# Exploring antibody changes against a BRO-N domain-containing protein

The target is a BRO-N domain-containing protein from Oscillospiraceae: MDYAARARRNISTDDLLQIASRVHSCSYGRNSIRSLDAEGDRWIVFADICKALGYKNPNHESKKVDPEEKRKLDIGLKNTLAVCINRRGLLRFSLFANKRDAADFQKWADKEIFGKGADTQ

The starting antibody Fv, with each chain numbered sequentially: VH: EVQLVESGGDLVKPGGSLKLSCAASGFTFSYYTMSWVRQTPDKRLEWVATIRFIGLSTYYPDSVKGRFTISRDNAKNTLYLQMSSLKSEDSAMYYCARANVRNDNVFSYWGQGTLVTVSA VL: DIVMTQSPSSLTVTAGEKVTMSCTSSQSMESDFTFTVDPTWYQQKPGQPPKVLIYWDNWRASGVPDRFTGSGSGTDFTLTISSVQAEDLAVYYCQNSAYYPLTFGGGTKLELK

Predicted complex (target, then binder):
Amino acid sequence: MDYAARARRNISTDDLLQIASRVHSCSYGRNSIRSLDAEGDRWIVFADICKALGYKNPNHESKKVDPEEKRKLDIGLKNTLAVCINRRGLLRFSLFANKRDAADFQKWADKEIFGKGADTQ
Amino acid sequence: EVQLVESGGDLVKPGGSLKLSCAASGFTFSYYTMSWVRQTPDKRLEWVATIRFIGLSTYYPDSVKGRFTISRDNAKNTLYLQMSSLKSEDSAMYYCARANVRNDNVFSYWGQGTLVTVSA
Amino acid sequence: DIVMTQSPSSLTVTAGEKVTMSCTSSQSMESDFTFTVDPTWYQQKPGQPPKVLIYWDNWRASGVPDRFTGSGSGTDFTLTISSVQAEDLAVYYCQNSAYYPLTFGGGTKLELK
């Protein structure tokens, strides 16, 4: 436990572990895909998905994601939140996507972000 | 049902300090971003402070940065606002607010408020 | 900082009328990460705290009647009440919920004849 964590000793061990694993980054080809754990679920930064798949308007594409499957979360941006989607949101988005790489991305994410190894991190 | 009950509002002199509390119940407190929002006598609303549930990151507007400190005690389901170097423009009704589950910058639940008056 | 400007400051209408009120942001609230444009709308009845009405993609909060509708784009936004009821007597606030500092409009007071 670092020195700053000792100064914040009223923070639970679970909170400290969550801080340490807050944002995780994985490579999909040349693209960095960020994810994080929140509310007992795992969330992928939607703008990263859109960049990797070549979508030009993330706002438009995000409206296709069911309200239950998306959140605006703090990923360490200076003054704003990021839209993130969970596993189910990605699965549904990929089923209706008109990009040929969407199925490959979804399978990659299932293994590398949502898989058992990713859950233990 | 979600309940937020503020306390600690008082009459204080300029330059003084005050600590507000907000007792929360009816939800899992540690899972939600919490904020303070104040309403001045002319009915304007002003965001004052936010504390995230993850990382316990804190955010403030320039008007209170360095003078106010938001904190939380998740074991006691209590949100706090420590105010120092109080000014007359800090006079307001102070509301405790809980974030919307889908958007942390949206205030879905508000308490009834606690009144702070700063005057000589 | 994003300044939210509401107009008019007050309105007096007859029950059953359609009401519109305006909220203008001093700059776009769009980005690749938050990308939402729409403000959050709150209702505050006399003697009560504010209550959220509309947020994100103009979603109505739980329990909000469907006579309340948010609309707009860019920097110009509107709250519409399709048929005003007596219980709608309140001040209505719009909010920049996209970027810190979070900021509120000055409010529109709705009164009934």

All structures and binding outcomes here are computed predictions, not measurements.

## 1. Light F33->Y / V37->Y / D57->Q

Together, light F33->Y / V37->Y / D57->Q are predicted to be very harmful. In the parent sequence, light F33 in CDR-L1 nestles among target V45, A47, L77 and A82, and light D57 in CDR-L2 forms a salt bridge with target K70. Light V37 has no lasting contact. The candidate cannot be placed reliably on the target, and no single change can be blamed. All three are dropped.

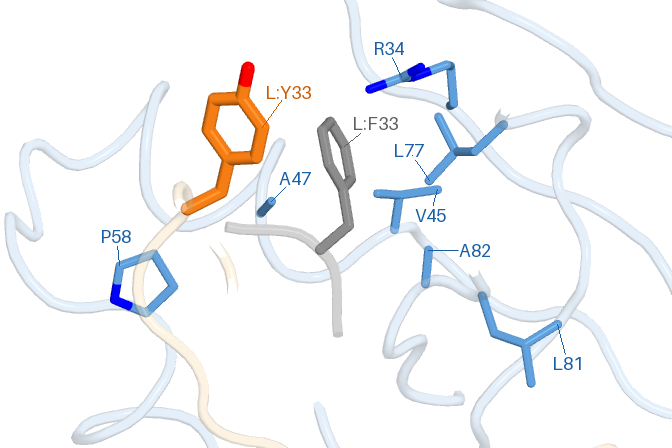
Light F33->Y is overlaid on the parent pose near target V45, A47, L77 and A82, with the old side chain gray, the new one orange and the target blue. Dashes in these pictures mark polar contacts in a single prediction; only those that persist from model to model count as bonds in the text.

## 2. Light Y100->R

With light Y100->R, predicted binding is greatly improved. The CDR-L3 tyrosine rests against target N79 and shares a backbone hydrogen bond with it. Arginine preserves this arrangement, adding a salt bridge to target D74 and a hydrogen bond to the backbone of target K78. Its long, positive side chain probably suits these nearby oxygen atoms.

Elsewhere, heavy R52 bonds to the backbone of target D74 and heavy D104 engages target K72 and L81, while heavy I54 leaves target Q18. This candidate becomes the parent sequence.

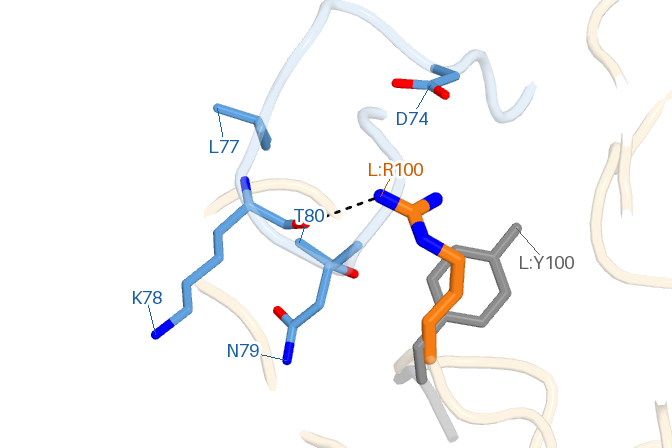
Light Y100->R is shown with target D74, K78 and N79.

## 3. Heavy R102->G / light F33->Y / light D57->A

The combination heavy R102->G / light F33->Y / light D57->A comes out far behind in the prediction. Heavy R102 in CDR-H3 lies along target P67 and R71 and pairs with target E68, using a side chain that glycine lacks. Light F33 sits in its largely nonpolar patch, while light D57 now only grazes target K63 and K70. No dependable complex emerges to show which change matters, and the parent sequence stays.

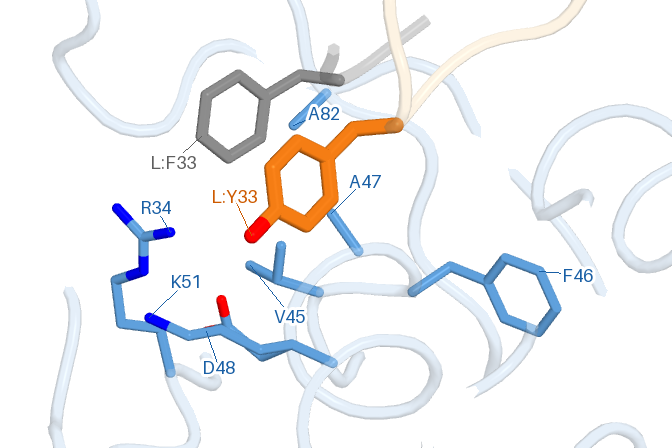
Light F33->Y is superimposed on the parent pose beside target R34, V45, A47 and A82.

## 4. Light D57->A

On its own, light D57->A sharply reduces predicted binding and is discarded. The antibody's placement becomes uncertain, although the aspartate only brushes target K63 and K70 in the parent sequence. A negative charge may help near these lysines even without close contact. This change could be enough to explain candidate 3, so that result says little about its other changes.

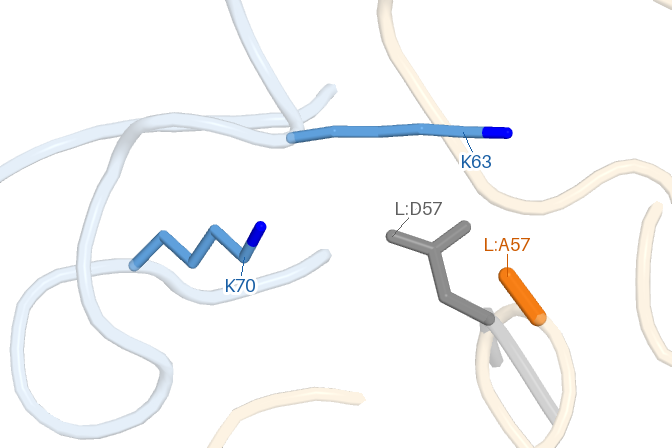
Light D57->A is laid onto the parent pose near target K63 and K70.

## 5. Heavy F53->Y

Heavy F53->Y is predicted to be strongly harmful. The CDR-H2 phenylalanine leans on target A38, whereas the tyrosine candidate has no trustworthy placement. The added hydroxyl may lack room or a hydrogen-bonding partner beside this nonpolar contact. Phenylalanine stays.

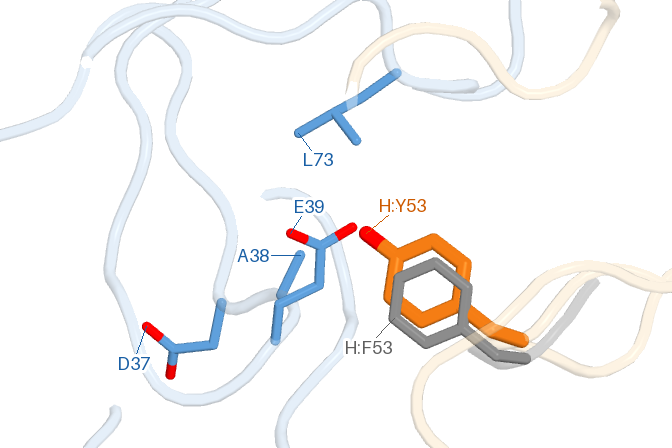
Heavy F53->Y is overlaid on the parent pose with target D37, A38, E39 and L73.

## 6. Heavy N105->R

Predicted binding is much reduced by heavy N105->R. The compact CDR-H3 asparagine sits against target L81, and with arginine the prediction settles on no convincing complex. A long, charged side chain plausibly fits poorly against that leucine. The change is not kept.

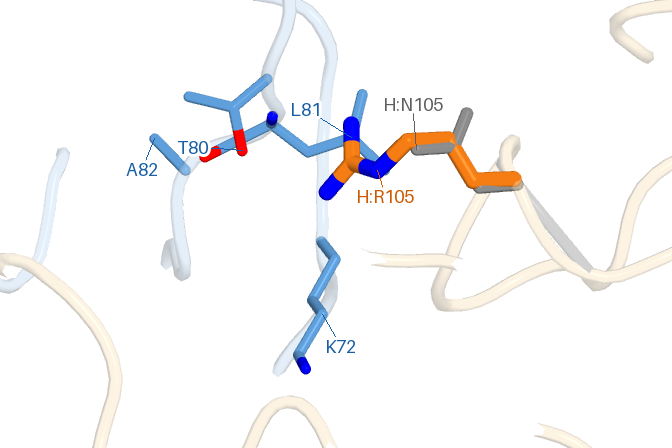
Heavy N105->R is placed on the parent pose near target K72, T80, L81 and A82.

## 7. Heavy N103->D

Heavy N103->D comes out ahead in the prediction. Asparagine at this CDR-H3 position already touches target K72, and aspartate keeps the contact while adding a salt bridge. The likely benefit is a complementary charge supplied with almost no alteration in shape. The change joins light R100 in the parent sequence.

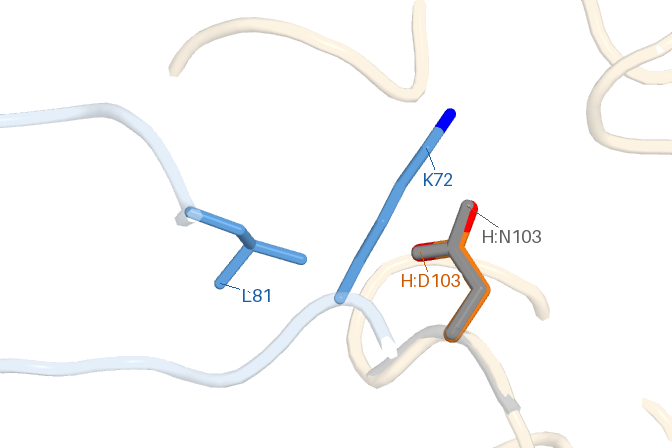
Heavy N103->D appears beside target K72 and L81.

## 8. Light A98->L

Light A98->L is predicted to be harmful. Both residues use their backbone to hydrogen-bond with target T80, so the larger side chain gains nothing in CDR-L3. Meanwhile, light F33 loses contact with target V45, suggesting that the bulk disturbs the neighboring loop. Alanine is retained.

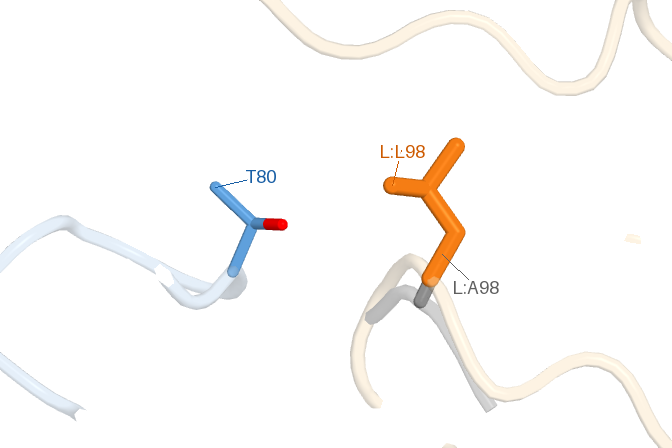
Light A98->L is shown next to target T80.

## 9. Light F33->Y / T34->N / Y99->F

After light F33->Y / T34->N / Y99->F, predicted binding is essentially unchanged. Light Y33 holds target A47, L77 and A82 but loses phenylalanine's contacts with target R34 and V45. Light N34 stays against target L81, gives up target A82 and hydrogen-bonds to target K72 and T80. Light T36 also bonds to that lysine, while light F99 keeps target T80 but releases N79. Polar gains may offset lost packing, and the parent sequence stands.

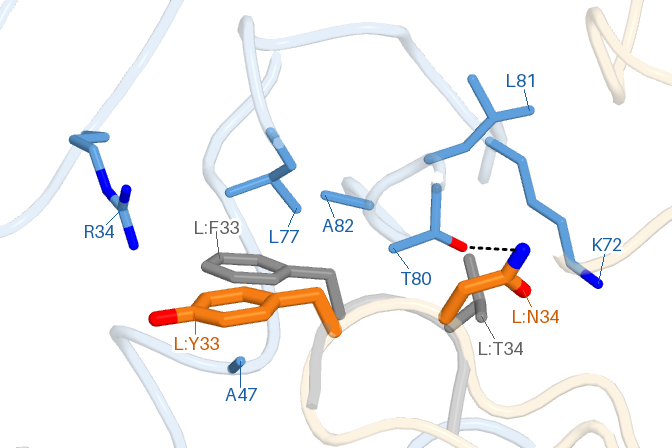
Light F33->Y / T34->N are shown among target A47, K72, L77, T80, L81 and A82.

## 10. Light D32->K

The charge reversal light D32->K falls far behind in the prediction. Neither residue does more than skim target A47, but the antibody shifts. Light F33, T34 and W56 lose target V45, L81 and V83, respectively, while light F35 gains a backbone hydrogen bond to target N59 and light W56 reaches target P67. The aspartate may help position CDR-L1, as its direct contacts do not explain the result. It stays.

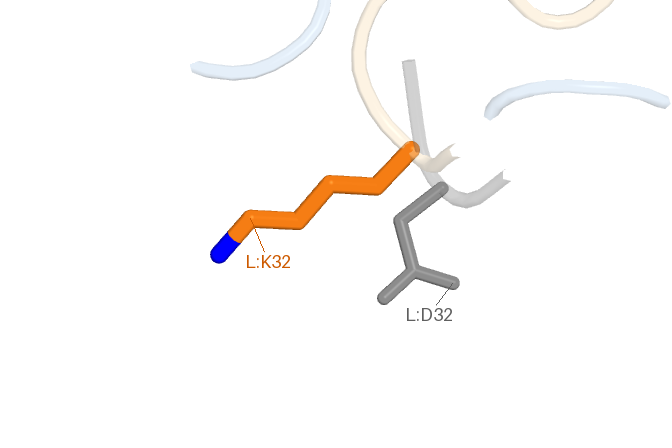
Light D32->K is shown with no target residue close enough to draw.

## 11. Light S31->Y

Light S31->Y is predicted to be highly harmful. The small CDR-L1 serine makes only glancing contact with target T80, and the tyrosine candidate cannot be positioned with confidence. An aromatic ring may crowd the interface or reshape the loop. The change is set aside.

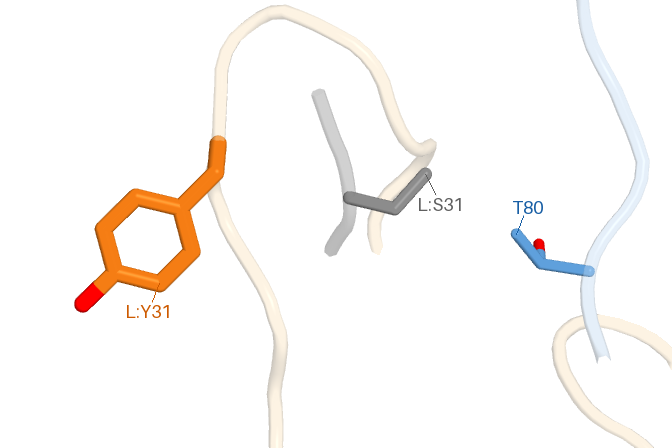
Light S31->Y is overlaid on the parent pose beside target T80.

## 12. Heavy V101->K / light F33->Y / light T34->L

Predicted binding is improved by heavy V101->K / light F33->Y / light T34->L. Light Y33 preserves phenylalanine's contacts and adds a hydrogen bond to target R34. Light L34 covers target L81 and A82, as threonine does, and extends to target K72. Heavy K101 loses valine's backbone hydrogen bond to target R71 and only brushes target E39 and R71.

The contacts suggest a fuller fit of CDR-L1 against a mostly nonpolar surface, but no change is tested alone. All three enter the parent sequence.

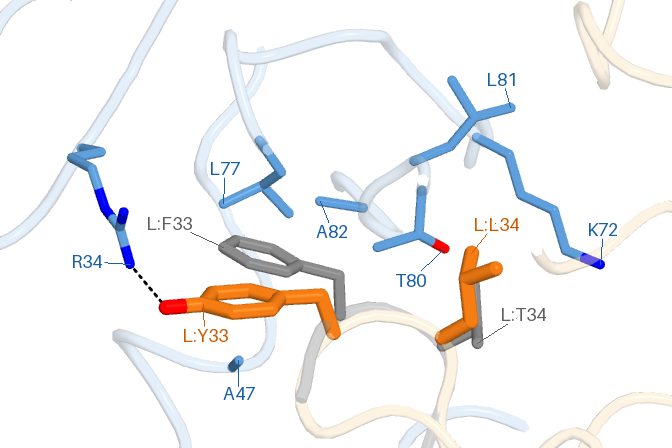
Light F33->Y / T34->L appear with target R34, A47, K72, L77, L81 and A82.

## 13. Heavy D104->E

Heavy D104->E is predicted to be harmless but brings no clear gain. The CDR-H3 aspartate now scarcely reaches target K72 and L81. Glutamate settles against target L73 and L81 and shares a backbone hydrogen bond with target K72, but also approaches the negative target D74, where repulsion may cancel the benefit. Heavy I54 trades target S21 for Q18, and heavy K101 meets target R71. The change is not carried forward.

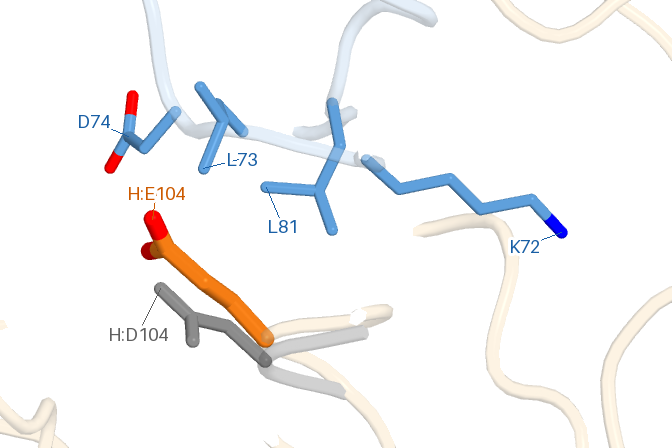
Heavy D104->E is shown with target K72, L73, D74 and L81.

## 14. Heavy I54->T / light L34->T / light D57->P

The candidate with heavy I54->T / light L34->T / light D57->P comes out far behind in the prediction. Heavy T54 gives up isoleucine's contact with target S21 and merely grazes target R22. Light T34 loses leucine's close fit against target K72, L81 and A82. Light P57 has no lasting contact where aspartate forms a salt bridge with target K63. Losing that charge echoes candidate 4, though any of these changes may contribute. None is kept.

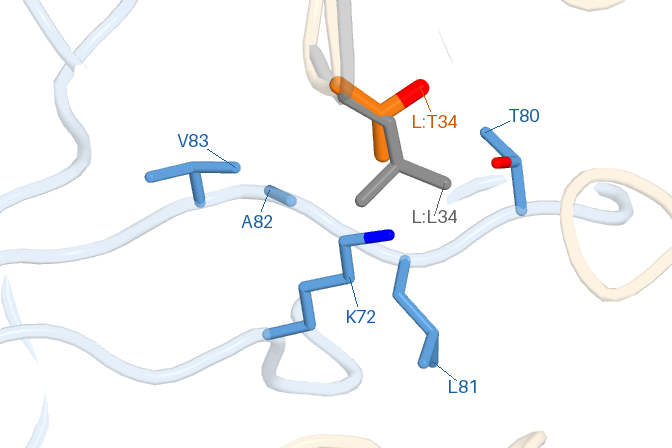
Light L34->T appears near target K72, T80, L81, A82 and V83.

## 15. Heavy S57->N

Heavy S57->N leaves predicted binding about the same. The CDR-H2 serine has no consistent partner, whereas asparagine reaches target I19. Heavy K101 also meets target R71, but heavy I54 loses target S21. This looks like an even exchange of contacts, and the parent sequence is retained.

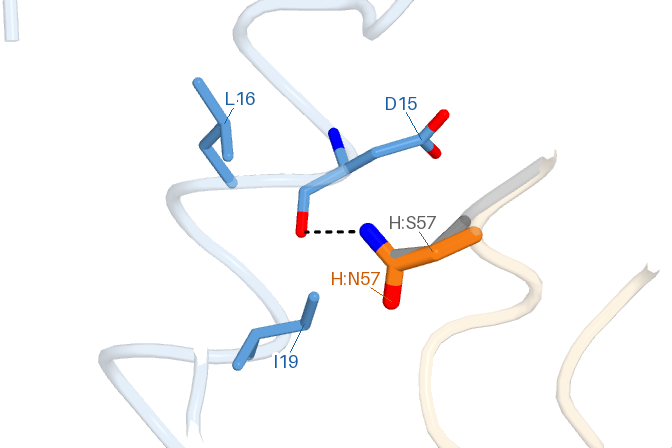
Heavy S57->N is shown near target D15, L16 and I19, with the parent antibody laid onto the candidate's pose.

## The resulting design

Candidate 12 is the best overall, with predicted binding greatly improved over the start and a confidently modelled interface. It carries heavy V101->K / N103->D and light F33->Y / T34->L / Y100->R.

Its sequence: VH: EVQLVESGGDLVKPGGSLKLSCAASGFTFSYYTMSWVRQTPDKRLEWVATIRFIGLSTYYPDSVKGRFTISRDNAKNTLYLQMSSLKSEDSAMYYCARANKRDDNVFSYWGQGTLVTVSA VL: DIVMTQSPSSLTVTAGEKVTMSCTSSQSMESDYLFTVDPTWYQQKPGQPPKVLIYWDNWRASGVPDRFTGSGSGTDFTLTISSVQAEDLAVYYCQNSAYRPLTFGGGTKLELK

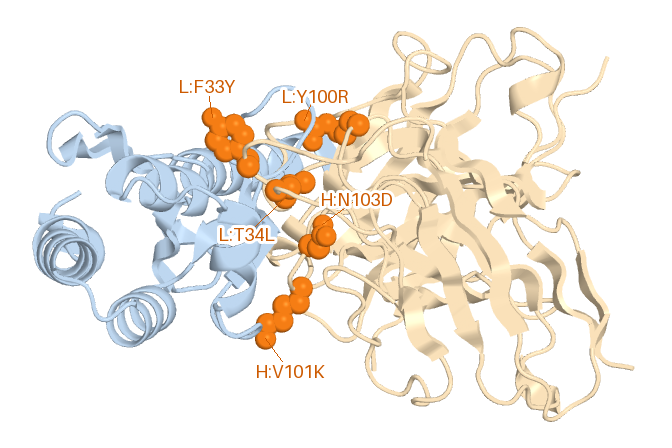
The final complex shows the target in pale blue and the antibody in pale orange, with side chains that differ from the start as orange spheres.

## What this target wants from a binder

The predictions favor an aromatic and nonpolar center supplied by the light chain. Light Y33 and L34, adopted together with heavy K101, cover target V45, A47, L77, L81 and A82, with the tyrosine also bonding to target R34. Light F35 lies against target F46 and P58, and light W56 and W59 meet the region around target K70, although these three are never varied.

Around that center, they favor matched charges: aspartate at heavy 103 for target K72, and at light 57 for target K63 and K70. Heavy R52 and R102 pair with target D74 and E68, respectively. Arginine at light 100 gives the largest predicted gain. Its hydrogen bonds to target K78 and N79 persist in the final model, though its salt bridge to target D74 does not.

The predictions argue against removing the acids at light 32 and 57, adding a hydroxyl to heavy F53, or putting bulky residues at light 31, light 98 and heavy 105. Extra contacts alone are not enough, and the favored changes add a well-matched interaction while largely preserving the existing packing.